Editing a minibinder against Immunity protein 26

The target is Immunity protein 26 from Pasteurellaceae, or possibly one domain of it.

Target sequence: MKKIQFKEGDLFFINDIKVGKKVFSFENKYRLGKLIYISSLFKDMIGFIPSEDTFNTIPENLNEIKFLENVIYTGNSELKNSNWKIIGYQNITNNEITLTKRRVANAIMIKDDEIRICTDDDYKKYKNQGIAGLAAVHYLLTNI

Starting binder: MSIIEKIKEKAKKYGIEVVEYKKEDDLQNLTYKKGDIEFVYDTLIEEEIEASLDFFKKALGLK

Structure prediction before any mutation:
């Protein structure tokens, strides 16, 4: 079986989600995702940002797609199985890299890099690393 | 036995603690901890609760 490869900067179409018998449809309001983080620390974890706009179908002009600053962390299964089809690429900006600034345990991280050990203020400012199951991804994307 | 009590028992086998469970709006928010590592896992449906533990185990490199 050919393994689907993906890389940071890849743009993908976020198709309907199935979890067991349940289907979570975006009902013609589909967002694109921009893959900004592939974890080498946490197996199978990715981070992506969703497009500002929704689309009925895969848009033709990808150069002018703008993305939100809400990073969603989830598993890579929908990329690996091509349900979230890779449709293009955009460079990742420095601002987008910094969107991954978050607390993981007792450290402040950007992507896989530890910036510092948490201070008392950091525990107040930064939430624990969050990760969403696929049904929760659907919920988050439909309630932006 | 509730699904949360079941998952706490399963997690304990791997040294994983469920340190918080709460509902905010429609999302169920679980906080898993092992050693110094904590993850907050958001799930919408009960079927994802068992998958959340499996994901956390894999993310930490546990079998």
């Amino acid at each position: 079986m050919k393994k689907i490869q993906f890389k940071e900067g890849d743009l993908f179409f976020i198709n309907d989600i199935k979890v067991g018998k349940k289907v979570f449809s975006f009902e013609n309001k589909y967002r694109l995702g921009k893959l900004i983080y592939i974890s080498s620390l946490f197996k199978d974890m990715i981070g992506f940002i969703p497009s500002e706009d929704t689309f009925n179908t895969i848009p033709e002009n990808l150069n002018e797609i703008k993305f939100l600053e809400n990073v969603i962390y989830t598993g890579n299964s929908e990329l690996k199985n091509s349900n979230w089809k890779i449709i293009g690429y955009q460079n990742i900006t420095n601002n987008e890299i910094t969107l991954t600034k978050r607390r993981v345990a007792n450290a402040i991280m950007i992507k896989d890099d530890e910036i510092r050990i948490c201070t008392d203020d950091d525990y107040k400012k930064y939430k624990n690393q969050g990760i969403a199951g696929l049904a929760a991804v659907h919920y988050l994307l439909t309630n932006i | 036995m509730s699904i949360i009590e079941k998952i706490k028992e399963k997690a304990k086998k791997y040294g994983i603690e469920v340190v918080e469970y709460k509902k905010e709006d429609d999302l169920q928010n679980l906080t898993y901890k092992k050693g110094d590592i904590e993850f907050v896992y958001d799930t919408l449906i009960e079927e994802e609760i068992e998958a959340s533990l499996d994901f956390f185990k894999k993310a930490l490199g546990l079998k």

All structures and effects on binding here are computed predictions, not measurements.

Q: Does changing the binder's isoleucine 37 to tyrosine and glutamate 48 to lysine improve binding?

A: No, predicted binding is far worse than for the parent, the best design so far. The mutant cannot be placed reliably on the target. In the parent, Ile37 only grazes target Ala105, while Glu48 hydrogen-bonds to the backbone of target Leu134 and Ala135. These begin a helix, where exposed amide groups welcome a negative charge, so lysine is probably a poor match.

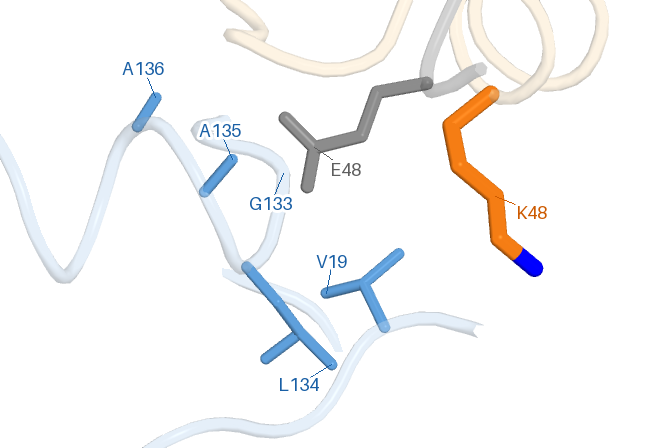
Glutamate 48 to lysine near target Leu134 and Ala135, with the old side chain gray, the new one orange and target residues blue. Dashes in these pictures mark polar contacts in a single prediction; the discussion ignores those that don't recur across predictions.

Q: Keep or cut phenylalanine 39 to tyrosine with glutamate 48 to glutamine?

A: Cut; predicted binding drops sharply, and no convincing complex emerges. Binder Phe39 rests against target Phe42 and Gln129, where an added hydroxyl may not fit. Glutamine keeps glutamate's shape but loses its charge. Either edit could be responsible.

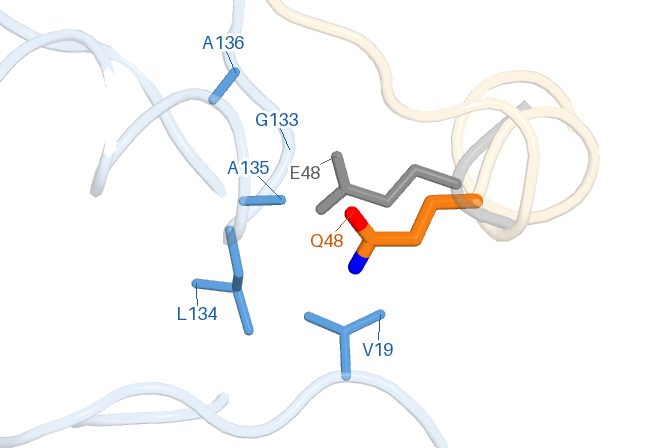
Glutamate 48 to glutamine, laid onto the parent's pose near target Gly133, Leu134 and Ala135.

Q: Is the mutant with aspartate 25 to tryptophan, leucine 27 to valine and glutamate 48 to serine an improvement?

A: No, it is a large predicted step backward, with no dependable binding position. Binder Asp25 hardly reaches target Tyr139, but Leu27 leans on both Tyr139 and Ala136. Valine may be too short for that job, and serine too short to reach the target helix.

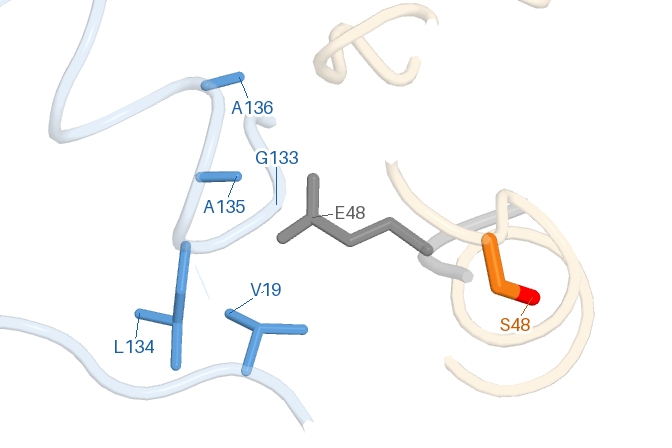
Glutamate 48 to serine, laid onto the parent's pose near target Gly133, Leu134 and Ala135.

Q: A colleague expects tyrosine 41 to leucine with leucine 44 to isoleucine to weaken binding. Is that so?

A: Yes, the prediction agrees. Binder Tyr41 covers target Ile131 and Gly133, which leucine only brushes. Ile44 holds on to target Ala135 and Tyr139 but gives up Phe24, and binder Leu27 loses target Ala136. Both replacements are hydrophobic, so shape seems to matter as well.

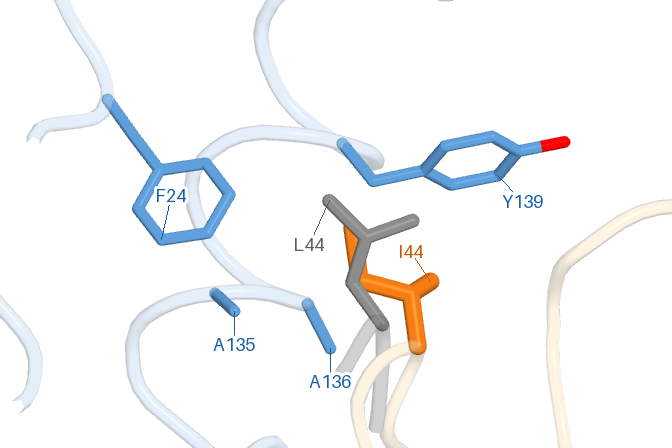
Leucine 44 to isoleucine, with target Phe24, Ala135 and Tyr139.

Q: I need something at least as good as the parent. Does valine 40 to threonine with aspartate 42 to tryptophan clear that bar?

A: Yes, it surpasses the parent in predicted binding and takes its place. Both positions lie on the binder's third strand, whose backbone pairs with target Gln129, Ile131 and Gly133. That pairing survives, and Trp42 adds packing against target Ala132 and Leu140, although binder Tyr41 loses target Gly133. Covering nonpolar surface with a large ring plausibly helps, but threonine may contribute too.

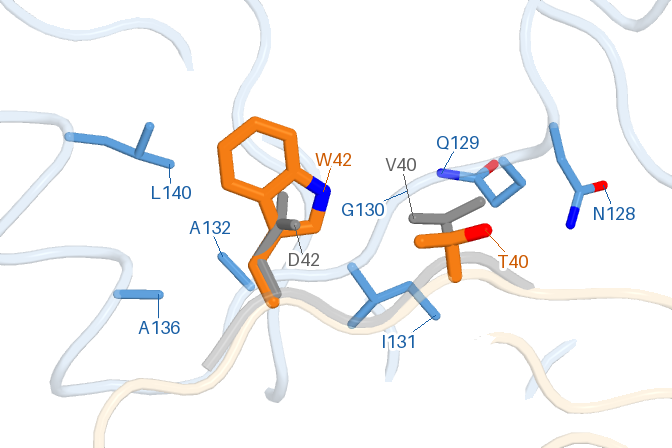
Aspartate 42 to tryptophan and valine 40 to threonine, with target Gln129, Ile131, Ala132 and Leu140.

Q: Does binding rise after phenylalanine 55 to tyrosine?

A: No, it is predicted to fall steeply. From the binder's second helix, Phe55 nestles among target Asp44, Met45, Gly75 and Ile131. Tyrosine keeps only Ile131, and binder Thr40 loses its backbone bond to target Gln129. This lone edit suggests that the site tolerates a polar ring tip poorly.

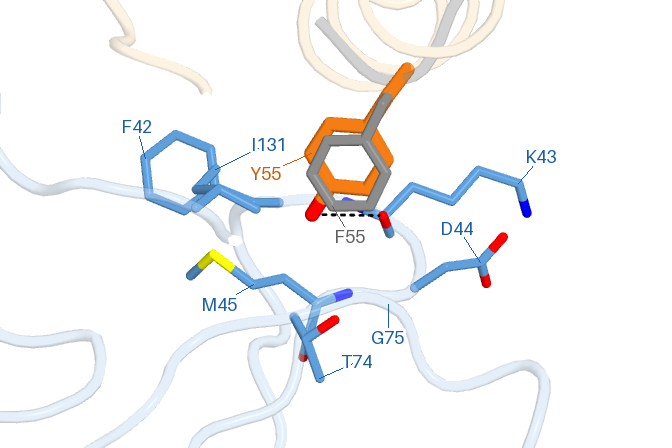
Phenylalanine 55 to tyrosine, with target Asp44, Met45, Gly75 and Ile131.

Q: Do isoleucine 37 to leucine, phenylalanine 39 to valine and tyrosine 41 to glutamate make a better binder?

A: No, predicted binding is much worse, and the mutant's placement is uncertain. Binder Ile37 contributes little contact, but Phe39 now meets target Phe42, Val104, Gln129 and Ile131, and Tyr41 also lies against Ile131. Trading those rings for a small side chain and a charge probably strips away hydrophobic packing.

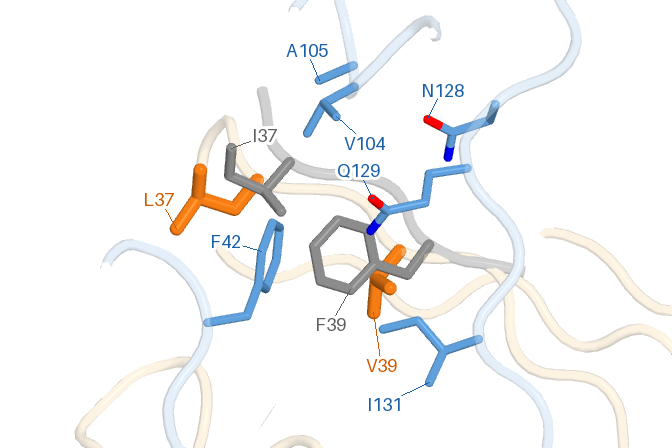
Phenylalanine 39 to valine and isoleucine 37 to leucine, with target Phe42, Val104, Ala105 and Ile131.

Q: What is the call on alanine 59 to leucine: keep or cut?

A: Cut; predicted binding worsens. Near the end of the binder's second helix, either side chain touches target Phe42, and binder Tyr41 even regains target Gly133. The contacts do not explain the decline.

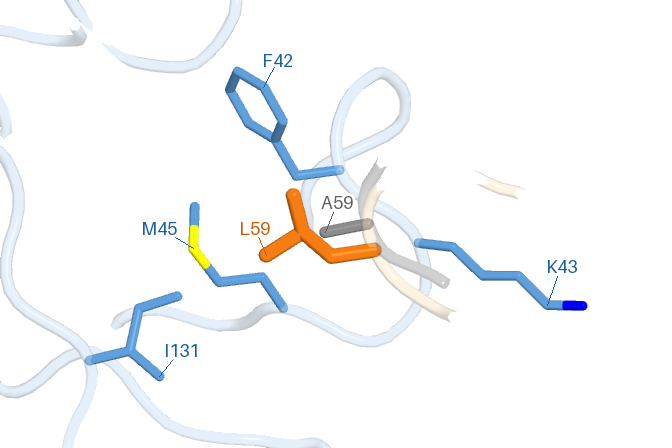
Alanine 59 to leucine, with target Phe42, Lys43 and Ile131.

Q: Does threonine 31 to serine with glutamate 48 to leucine improve on the parent?

A: No, the computed result is a big step back, with no trustworthy docking position. Binder Thr31 only skims target Asn128. The likelier cause is leucine, whose side chain cannot accept the hydrogen bonds that Glu48 takes from the target helix.

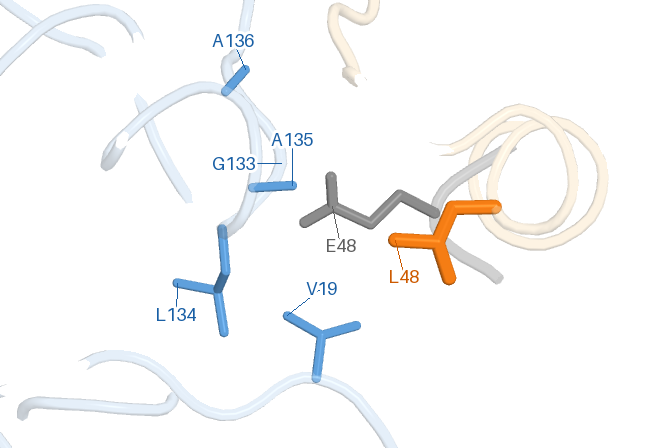
Glutamate 48 to leucine, with target Gly133, Leu134 and Ala135.

Q: My colleague thinks phenylalanine 39 to valine, isoleucine 45 to valine and glutamate 48 to arginine give a poorer binder. Do you agree?

A: Yes, a far poorer one by prediction. Binder Val39 retains target Phe42 and Ile131 but loses Val104 and Gln129. The parent's loop residue Ile45 contacts target Val19, Lys22, Phe24 and Ala135, whereas neither Val45 nor Arg48 makes lasting contact. New contacts elsewhere apparently cannot offset two shortened side chains and a reversed charge.

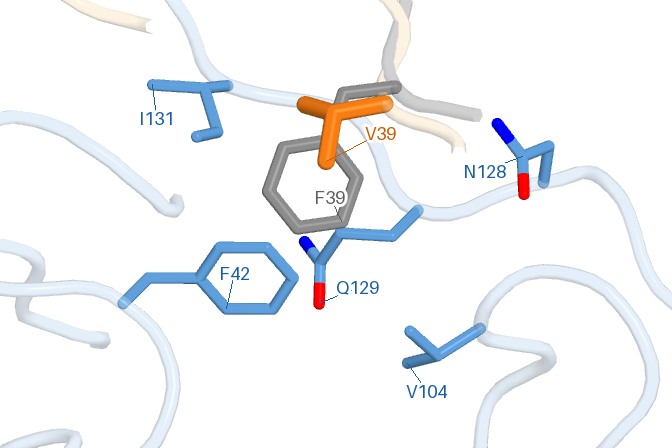
Phenylalanine 39 to valine, with target Phe42, Val104, Gln129 and Ile131.

Q: Is the mutant with aspartate 26 to lysine, lysine 58 to histidine and alanine 59 to leucine at least as good as the parent?

A: Yes, it is predicted to bind better and becomes the parent. Binder Lys26 settles against target Tyr139, where aspartate had lost steady contact, and binder Asp25 gains a hydrogen bond to that tyrosine. His58 packs against target Lys43 and Asp44, which lysine scarcely reached, and hydrogen-bonds to Asp44. Leu59 adds target Ile131 and a backbone bond to Lys43, while binder Phe55 gives up target Asp44 and Met45. Since leucine 59 hurts alone, the gain seems to depend on one or both accompanying edits.

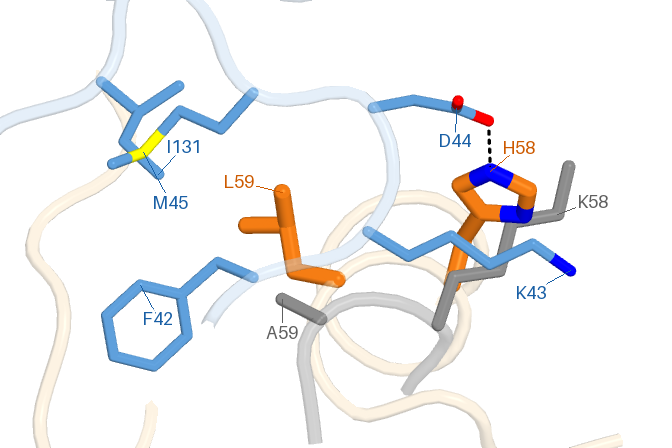
Alanine 59 to leucine and lysine 58 to histidine, with target Phe42, Lys43, Asp44 and Ile131.

Q: Does binding go up with leucine 44 to tyrosine, glutamate 47 to leucine and phenylalanine 55 to glutamate?

A: No, predicted binding falls a long way. Binder Tyr44 adds target Phe24 to its contacts, but Leu47 trades a salt bridge with target Lys22 for packing on Val19. Glu55 abandons target Gly75 and Ile131, as might be expected of a charge at a nonpolar patch. The three effects cannot be separated.

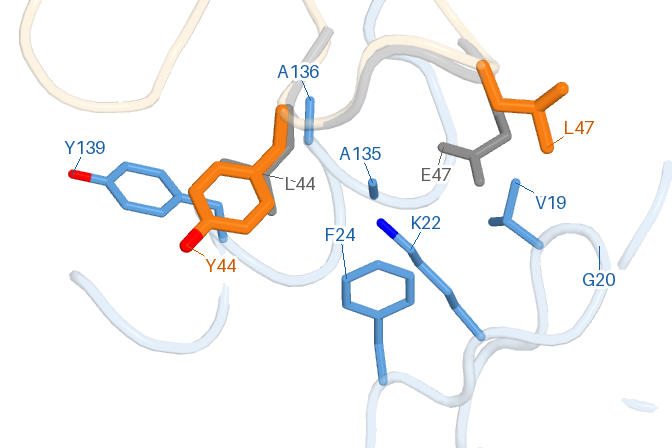
Leucine 44 to tyrosine and glutamate 47 to leucine, with target Val19, Lys22, Phe24 and Tyr139.

Q: Does leucine 59 to phenylalanine strengthen binding?

A: No, it is predicted to weaken it. The binder's new ring keeps target Ile131 and reaches Asp44 and Met45, but leaves Phe42. Binder Phe55 loses target Gly75 and Ile131, and binder Tyr41 loses target Gly133. The extra bulk appears to displace useful neighbors.

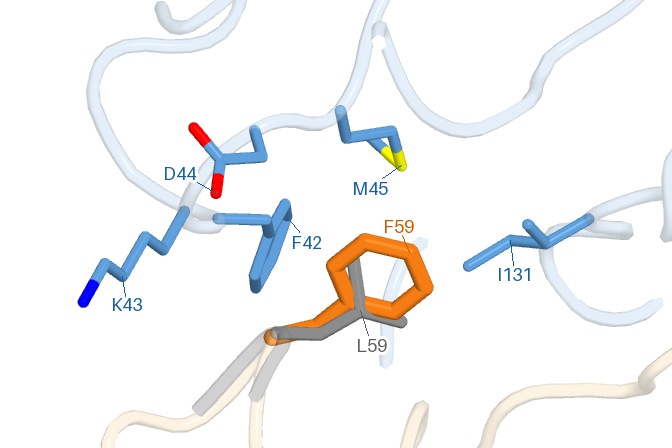
Leucine 59 to phenylalanine, with target Phe42, Asp44, Met45 and Ile131.

Q: Should we keep or cut threonine 40 to aspartate with leucine 59 to serine?

A: Cut; modelled binding worsens. Backbone bonds survive at both positions, but binder Asp40 lacks the hydrogen bond that Thr40 now makes to target Asn128, and the small, polar Ser59 no longer reaches target Ile131. Either loss could matter, despite extra packing by the binder's Phe39 and Phe55.

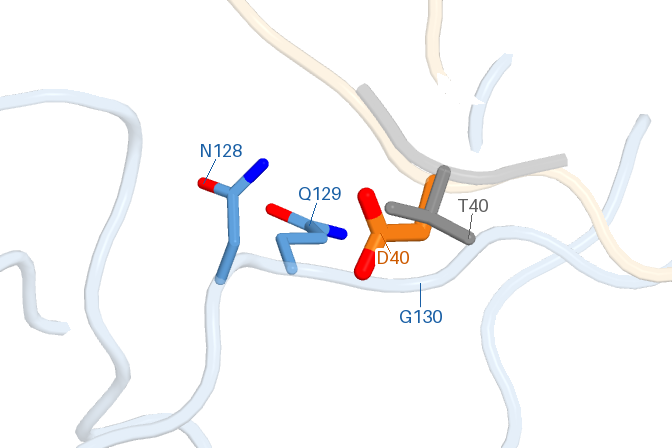
Threonine 40 to aspartate, with target Asn128, Gln129 and Gly130.

Q: Is tyrosine 41 to aspartate with glutamate 48 to isoleucine an improvement?

A: No, it is a major predicted setback, and no reliable complex forms. The binder gives up both the ring lying over target Gly133 and the carboxylate bonding to the adjacent helix. An acid at position 41 evidently does not make up for that.

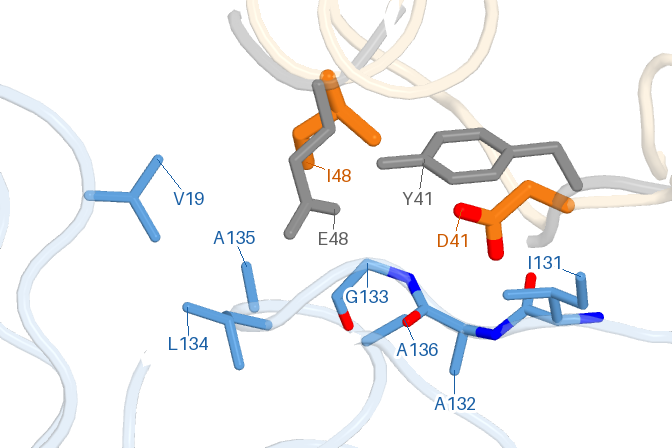
Glutamate 48 to isoleucine and tyrosine 41 to aspartate, laid onto the parent's pose near target Ile131, Gly133, Leu134 and Ala135.

Q: A colleague suspects that threonine 43 to alanine weakens binding. Is that true?

A: No, the mutant is predicted to bind more strongly, and the edit stays. Both side chains at this binder strand position only graze target Ala136, so the contacts leave the gain unexplained.

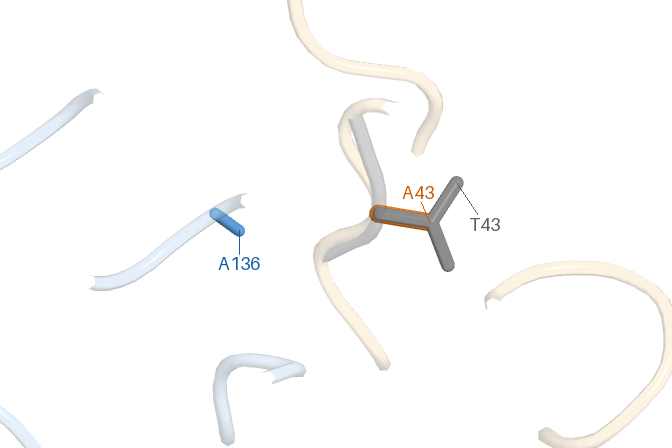
Threonine 43 to alanine, with target Ala136.

That mutant is the best design overall, with a confidently modelled interface and far better predicted binding than the start. It carries aspartate 26 to lysine, valine 40 to threonine, aspartate 42 to tryptophan, threonine 43 to alanine, lysine 58 to histidine and alanine 59 to leucine.

Final binder: MSIIEKIKEKAKKYGIEVVEYKKEDKLQNLTYKKGDIEFTYWALIEEEIEASLDFFKHLLGLK

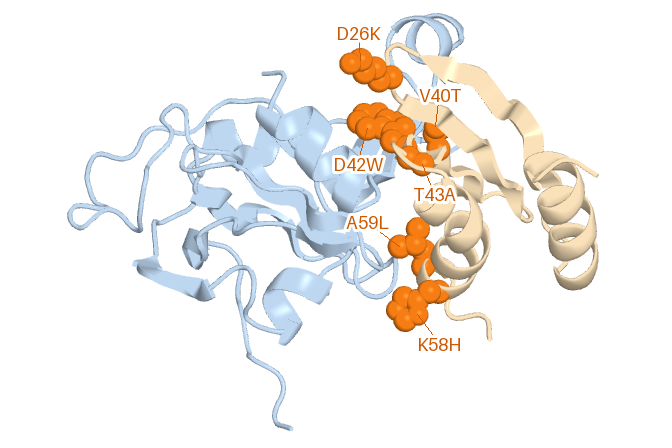
The final complex, with the target pale blue, the binder pale orange and side chains that differ from the start as orange spheres.

For this target, the predictions favor a binder strand that pairs with target Gln129, Ile131 and Gly133, with aromatic side chains at binder positions 39, 41 and 42. Trp42 covers target Ala132 and Leu140, Thr40 hydrogen-bonds to target Asn128, and alanine is preferred to threonine at binder position 43.

They also favor Glu48 at the start of the target helix. Every mutant replacing it fares far worse, though each carries other edits. Nearby, the best design keeps Leu27, Leu44 and Ile45 against the patch formed by target Val19, Phe24, Ala135, Ala136 and Tyr139, and pairs its Glu47 with target Lys22.

Around target Phe42 and Ile131, the favored binder residues are Phe55 and Leu59, the latter only in the company of His58 and Lys26. The predictions discourage polar groups at binder position 55, a bulky ring at 59 and, less certainly, shrinking the hydrophobic side chains at 27, 39, 41 and 45.